# A nanobody against RecQ-mediated genome instability protein 2

The target is RecQ-mediated genome instability protein 2: MAGDAPGPPVKVLAAQLRGAVRGAGGTWLLGRAEAGRAPLRLRAVWMQGTVLEVERGGARGGSARLQDGSGPFTVLGVEEVPKGRPCLSAGKYVMVMGVVRSCSPEPILRAIKMTDLSENPVHKNMWSLEVEDLQRVIP

The starting nanobody, numbered sequentially rather than by an antibody scheme: QLQLVESGGGLVQAGGSLRLSCTASGSMGPAGWFRQGPGKEREFVAVITLSGGSTYYVDSVKGRFTISRDNAKNTLYLQMNSLKSEDTAVYYCAARGIYGPEFDYWGKGTRVTVSS

Backbone model:
Amino acid sequence: MAGDAPGPPVKVLAAQLRGAVRGAGGTWLLGRAEAGRAPLRLRAVWMQGTVLEVERGGARGGSARLQDGSGPFTVLGVEEVPKGRPCLSAGKYVMVMGVVRSCSPEPILRAIKMTDLSENPVHKNMWSLEVEDLQRVIP
Amino acid sequence: QLQLVESGGGLVQAGGSLRLSCTASGSMGPAGWFRQGPGKEREFVAVITLSGGSTYYVDSVKGRFTISRDNAKNTLYLQMNSLKSEDTAVYYCAARGIYGPEFDYWGKGTRVTVSS
């Protein structure tokens, strides 16, 4: 279990990850200075986004480029996780749990878990508000 | 396992008001109300963030319904004013876990009937 996230996956937006800096042991530090709070240490995250582009197959297990309204991000290994193949379709709105591989110029995740959220628009309409709200209150 | 129990449903005349409550067995993350009318699919009604700072409503209830929460009591509310016959439904409380990605926790529902 040493390769898992140090705590629960953190809900984040793409723009927030672009500003993160590398921490120890494959973790990343997400600044919250504008809220007067200590940085969040993360490795695994939850993100949501609309699928823009897809790449099927290959040694990397399929990938998708998503956007969440704050910016784009890329998810690797989509075909290697449960429910990943249905998410490889442009226009789908999906939730991803993934490990952050890099943060700039565009965040890249390796997928651990994916879910197609397209059937209920509440997910998309609330995501940024949920993310920002939780980051103000979690330690 | 987070358990949710709704209350406050009943029969009310059109134009009337009703307040629904949902008591949780523990802390809820983002939480909301959904409803299912006769012969219809379940639809989203309202949702509120963990802190209560932001809300979102389906267009048909904006201005008439107000979602709120009391985190000290682990309770979610829906104030329903200016009720219409179209609001007749079973209303369900739903919540995400604080760190979880989906509305995984649901109550069994409370029936609201709006008579004309």
């Amino acid at each position: 279990m040493a390769g898992d996230a140090p705590g629960p996956p953190v809900k984040v937006l793409a723009a927030q990850l672009r500003g993160a800096v590398r921490g120890a042991g494959g973790t990343w530090l997400l600044g919250r200075a504008e809220a007067g709070r200590a940085p969040l240490r993360l490795r695994a995250v939850w993100m949501q986004g609309t699928v823009l582009e897809v790449e099927r197959g290959g040694a990397r297990g399929g990938s998708a480029r998503l956007q969440d309204g704050s910016g784009p991000f890329t998810v690797l290994g989509v075909e290697e996780v449960p429910k990943g193949r249905p998410c490889l379709s442009a226009g789908k709105y999906v939730m991803v749990m993934g490990v952050v591989r890099s943060c700039s110029p565009e965040p890249i995740l390796r997928a651990i878990k994916m879910t197609d959220l397209s059937e209920n628009p509440v997910h998309k309409n609330m995501w940024s508000l949920e993310v920002e709200d939780l980051q103000r209150v979690i330690p | 396992q987070l358990q949710l129990v709704e209350s406050g449903g009943g029969l009310v005349q059109a134009g009337g008001s009703l307040r629904l409550s949902c008591t949780a067995s523990g802390s809820m993350g983002p939480a909301g109300w959904f409803r299912q009318g006769p012969g219809k699919e379940r639809e989203f009604v309202a949702v509120i963030t963990l802190s209560g700072g932001s809300t979102y409503y389906v267009d048909s209830v904006k201005g008439r319904f107000t979602i709120s929460r009391d985190n000290a009591k682990n309770t979610l509310y829906l104030q329903m004013n200016s009720l219409k016959s179209e609001d007749t439904a079973v209303y369900y409380c739903a919540a995400r876990g604080i760190y979880g990605p989906e509305f995984d926790y649901w109550g069994k529902g409370t029936r609201v009937t709006v008579s004309s």

All structures and binding effects here are computed predictions, not measurements.

## The binder's long loop and its surroundings

The binder replacements P30→N/Y56→T/Y99→V/P101→L are predicted to be very unfavorable for binding. In the starting design, P30 touches target E130, Y56 hydrogen-bonds to target N125, Y99 rests on target P8 and I138, and P101 on target W46 and M95. The variant cannot be placed reliably on the target, and no single replacement can be blamed.

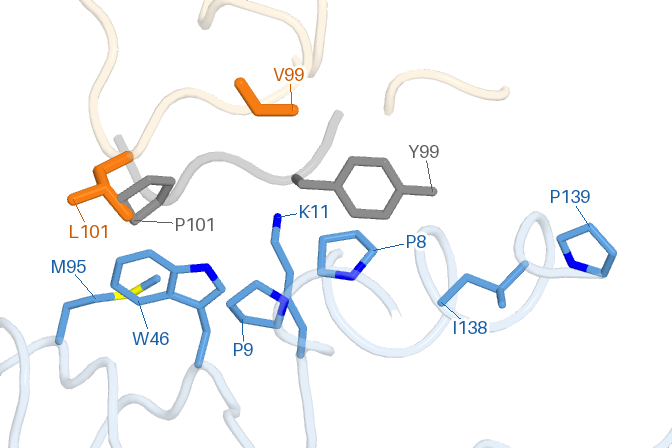
P101→L and Y99→V near target P8, W46, M95 and I138, with old side chains gray, new ones orange and target residues blue. In every panel, a dashed line is a polar contact in that particular model; the text goes by what most predictions agree on, which may be fewer bonds.

With F103→Y, predicted binding stays put. F103 only grazes target H123, whereas tyrosine lies against it, but the closer contact brings no clear benefit. The starting design remains the running best.

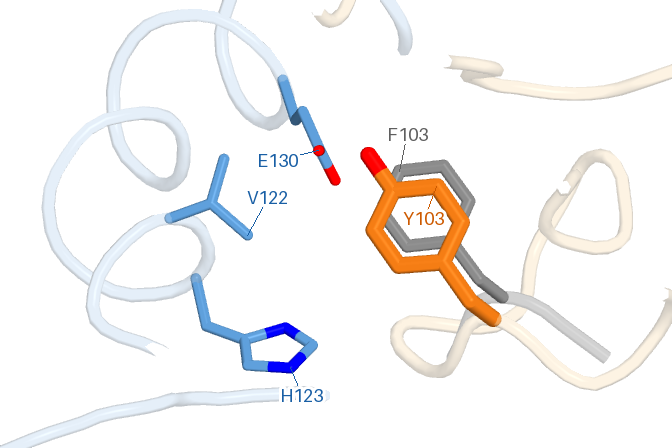
F103→Y beside target V122, H123 and E130.

The S54→Y/R96→Q/P101→Y/E102→D variant is predicted to bind more tightly than the running best, and takes its place. Y54 keeps serine's contact with target L129, reaches D133 and hydrogen-bonds to E132. Y101 still covers target W46 and M95, while adding L117 and a hydrogen bond to T115. Both tyrosines thus pair a broad ring with a polar tip.

Q96 gives up arginine's salt bridge to target E130 and hydrogen bond to H123, but bonds to target K11, where arginine faced a like charge. D102 bonds to target H123 instead of T115. Any of these changes could contribute to the gain.

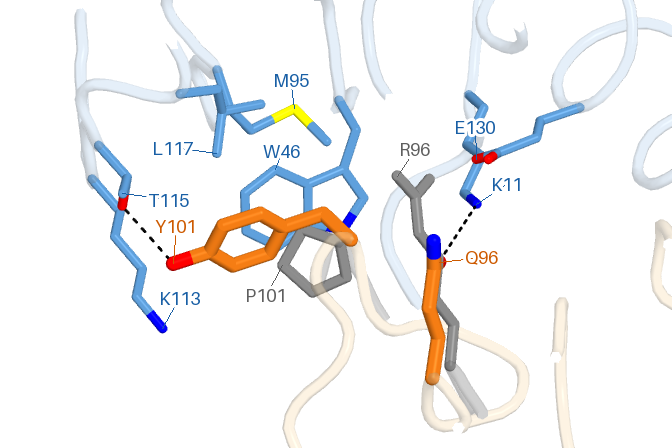
P101→Y and R96→Q among target K11, W46, M95, T115, L117 and E130.

## Around the target helix that carries D133

T49→S is expected to impair binding greatly. Binder T49 touches target L129, E130 and D133 and hydrogen-bonds to D133, while serine merely touches D133. Threonine's extra methyl group probably fills space against the helix and helps orient the hydroxyl.

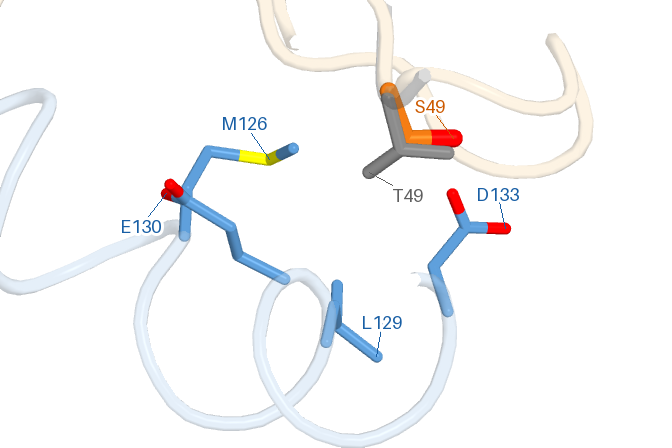
T49→S facing target M126, L129, E130 and D133.

S51→G is computed to be unfavorable for binding. The backbone hydrogen bond to target D133 survives, but the side-chain bond disappears. The serine hydroxyl therefore seems a useful partner for this carboxylate.

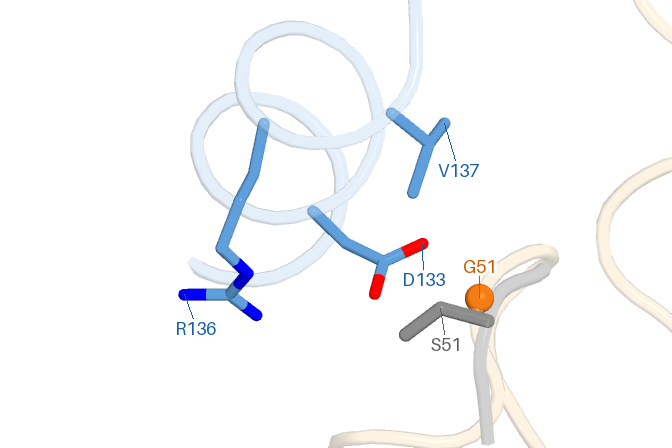
S51→G near target D133, R136 and V137.

With T49→S/Y54→S/Q96→K/Y101→P, predicted binding goes down sharply. S49 bonds to target D133 but loses threonine's packing, S54 retreats to target L129, and P101 gives up target T115 and L117. K96 trades the hydrogen bond to target K11 for a salt bridge with E130. That charge pair does not rescue the combination, which includes a replacement already costly alone.

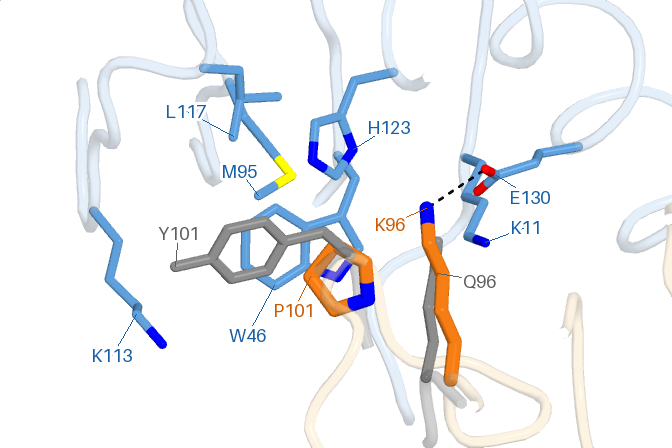
Y101→P and Q96→K among target K11, W46, M95, L117 and E130.

The L50→A variant is modelled as binding less tightly than the running best. Both residues bond to target D133 through the backbone. The losses appear nearby, where binder Y54 lets go of target E132 and D133, although other positions gain contacts. A bulky residue at 50 may help hold this loop in place.

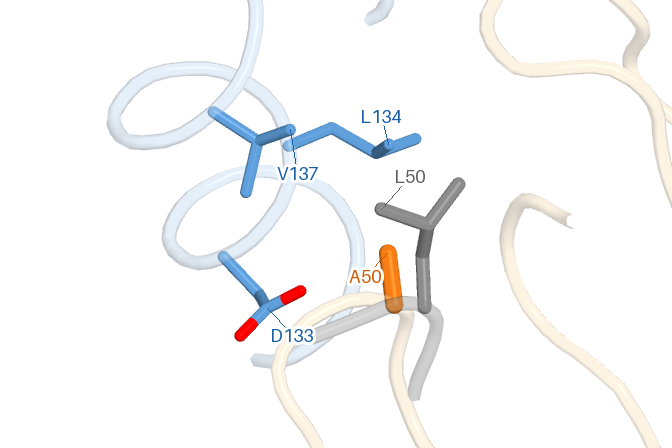
L50→A beside target D133, L134 and V137.

S51→K is predicted to impair binding severely. Serine bonds to target D133 through both backbone and side chain, whereas the lysine variant yields no trustworthy bound arrangement. Lysine might seem a natural partner for aspartate, but it may simply be too long for this site.

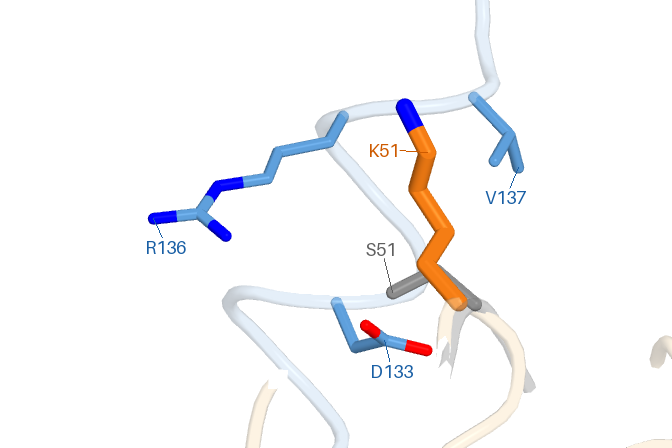
S51→K near target D133, R136 and V137.

Y56→H is computed to be neutral for binding, so tyrosine stays. Histidine reproduces its hydrogen bond to target N125 and its packing against N125 and M126. Either polar ring appears able to do the job.

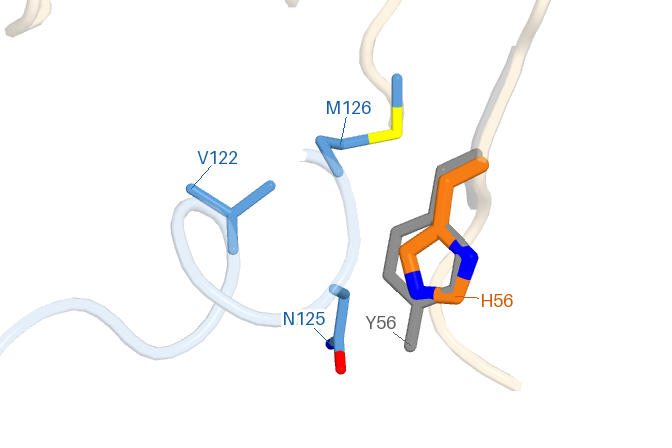
Y56→H against target V122, N125 and M126.

With Y54→W, modelled binding goes down. Tryptophan keeps target L129 but loses D133 and the hydrogen bond to E132, and binder T49 slips off target E130. Size alone seems insufficient here, since tryptophan cannot put a donor where tyrosine holds its hydroxyl.

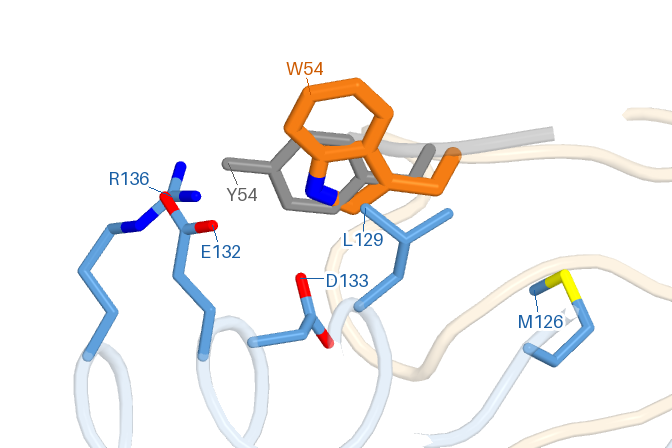
Y54→W near target L129, E132, D133 and R136.

## Target K11 and the H123 end of the helix

The G100→S variant is predicted to bind less tightly than the running best. Its backbone still bonds to target K11, but binder D102 and F103 both lose their hold on target H123. Glycine allows backbone angles that other residues resist, so a side chain here may reshape the loop.

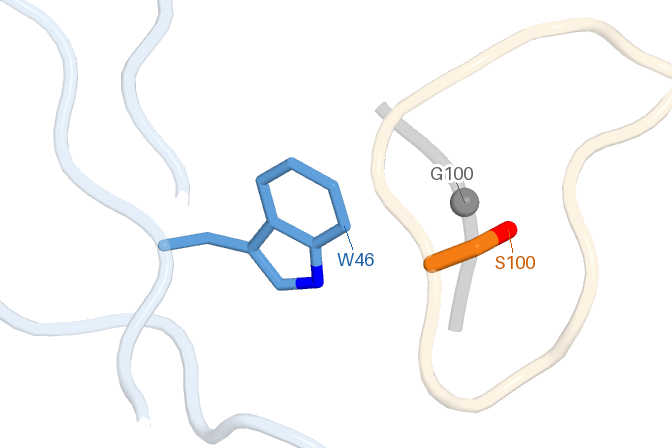
G100→S beside target W46.

Y56→A is expected to impair binding. Alanine still touches target M126, but neither packs against N125 nor bonds to it. Together with the histidine variant, this suggests that reaching target N125 is what matters.

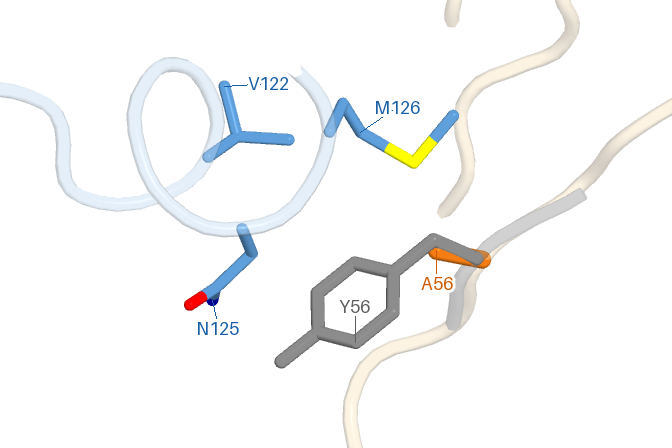
Y56→A facing target V122, N125 and M126.

I98→Y is predicted to be favorable for binding and joins the running best. Isoleucine only brushes target L134, and tyrosine has no lasting target contact, so direct contacts do not explain the gain. The effect may be indirect: binder Y54 gains a hydrogen bond to target R136, Y99 reaches target G7, and D102 meets target L117. Meanwhile, binder Q96 and Y99 lose their bonds to target K11 and W46, respectively.

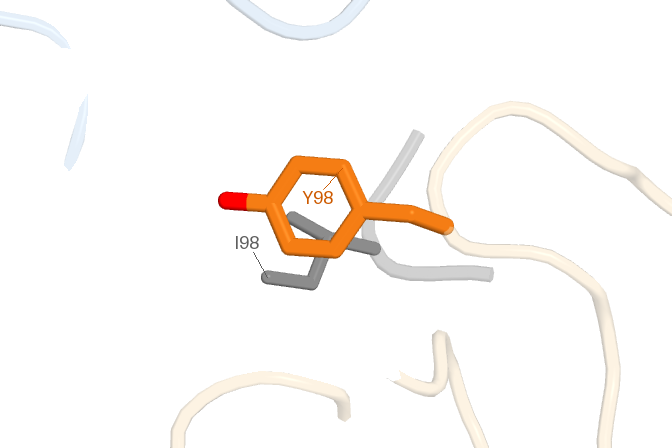
I98→Y, with no target residue close enough to be drawn.

With Q96→F, computed binding goes up, and the replacement is kept. By now glutamine only skims target H123 and E130, while phenylalanine settles against H123. Packing a ring on that histidine apparently outweighs the contacts lost by binder V47, T49 and Y56.

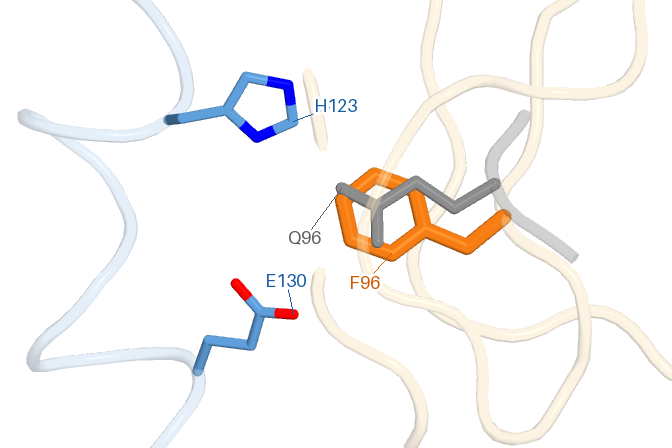
Q96→F beside target H123 and E130.

The G100→Y variant is predicted to bind far less tightly than the running best. The backbone hydrogen bond to target K11 gives way to a faint touch. As with serine, the loop seems to tolerate a side chain poorly, and the larger one costs more.

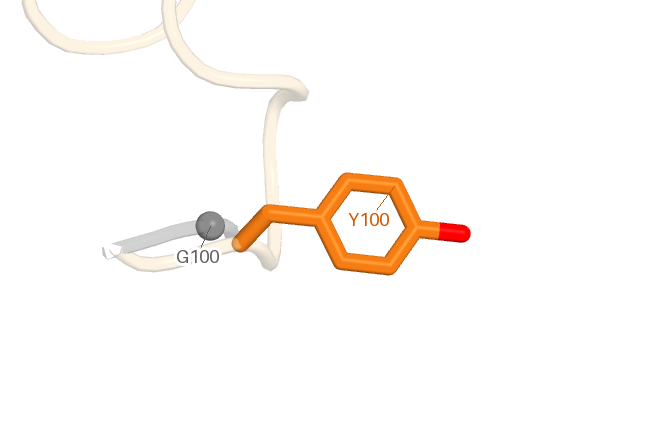
G100→Y, shown without target residues because none is near enough.

P30→Q is expected to improve binding and is carried forward. Proline rests against target M126 and E130. Glutamine keeps the former contact and hydrogen-bonds to E130, offering a donor that proline lacks. Binder V47, L50 and Y56 also regain packing, while T49 and Y101 lose some, so the new bond may be only part of the explanation.

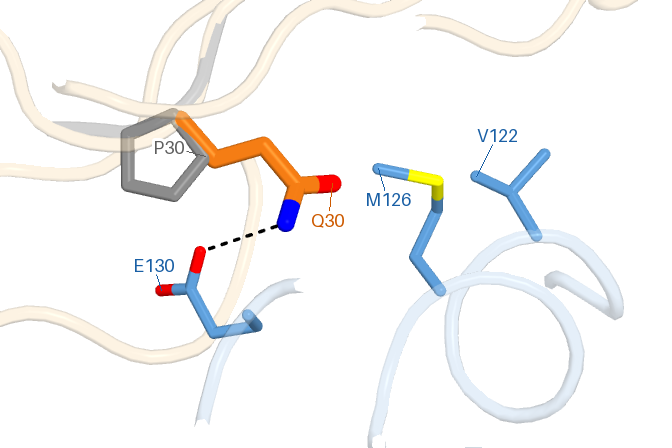
P30→Q near target V122, M126 and E130.

## The target's strands and the far end of the helix

L50→A/Y54→R/Y101→G/D102→L is predicted to be strongly unfavorable for binding. A50 loses target L134. R54 forms a salt bridge with target E132 but abandons D133 and R136. G101 gives up tyrosine's packing on target W46, M95, T115 and L117. L102 covers part of that surface, at the price of its bond to target H123, and binder Q30 loses its bond to target E130. The individual costs cannot be separated.

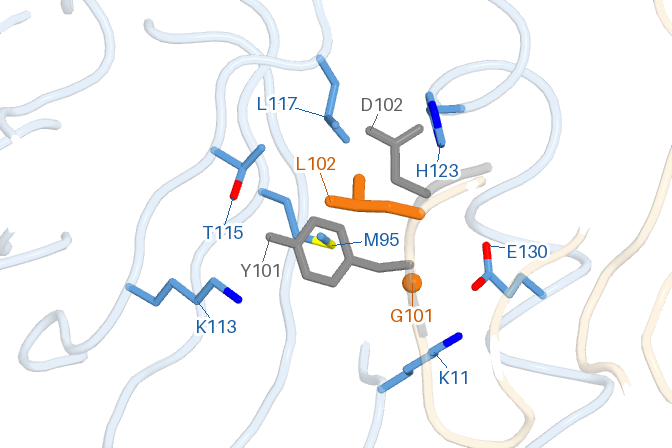
Y101→G and D102→L among target K11, M95, T115, L117 and H123.

With L50→Y, predicted binding stays about level, and leucine is retained. Both residues bond to target D133 through the backbone and lean on L134. Given the loss with alanine, bulk seems more important here than exact shape.

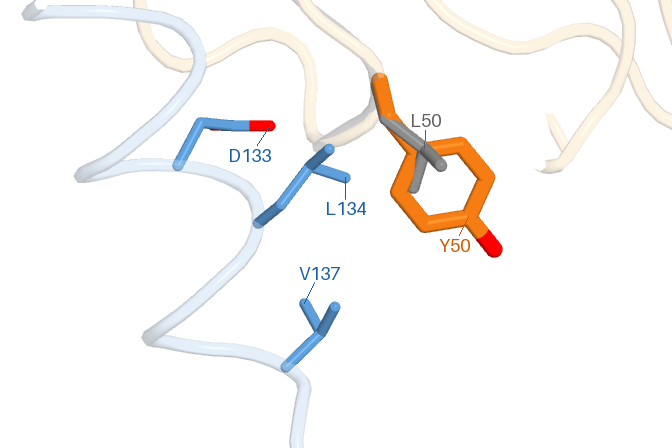
L50→Y beside target D133, L134 and V137.

## The interface as a whole

The best design overall carries P30→Q/S54→Y/R96→F/I98→Y/P101→Y/E102→D and is predicted to bind far better than the start, with a confidently modelled interface.

Its sequence is: QLQLVESGGGLVQAGGSLRLSCTASGSMGQAGWFRQGPGKEREFVAVITLSGGYTYYVDSVKGRFTISRDNAKNTLYLQMNSLKSEDTAVYYCAAFGYYGYDFDYWGKGTRVTVSS

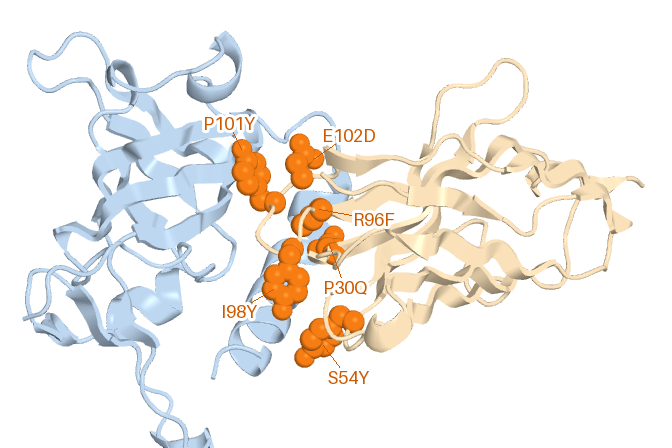
The final complex, with the target pale blue, the binder pale orange and the side chains that differ from the start as orange spheres.

Along the target helix, the predictions favor well-placed hydrogen bonds supported by packing. Target D133 is best served by threonine at binder position 49 and serine at 51, with a bulky residue such as leucine or tyrosine between them. Tyrosine at 54 spans target L129, E132 and R136, and tyrosine or histidine at 56 reaches target N125. Glutamine at 30 supplies a partner for target E130. Binder F44 and V47 provide hydrophobic cover for target V122, although neither is varied here.

In the binder's long loop, the predictions favor phenylalanine at 96 against target H123, glycine at 100 beside target K11, and tyrosine at 98 for reasons that remain unclear. Tyrosine at 101 across target W46, M95, T115 and L117, and aspartate at 102 bonding to target H123, are supported only as part of a combination.

The changes to avoid, by these predictions, are trimming binder positions 49, 50, 51 or 56 to very small residues, placing lysine at 51 or tryptophan at 54, and adding a side chain at 100. A new salt bridge is no guarantee either, as the variants that gain one while shedding tyrosine packing are predicted to bind much less well.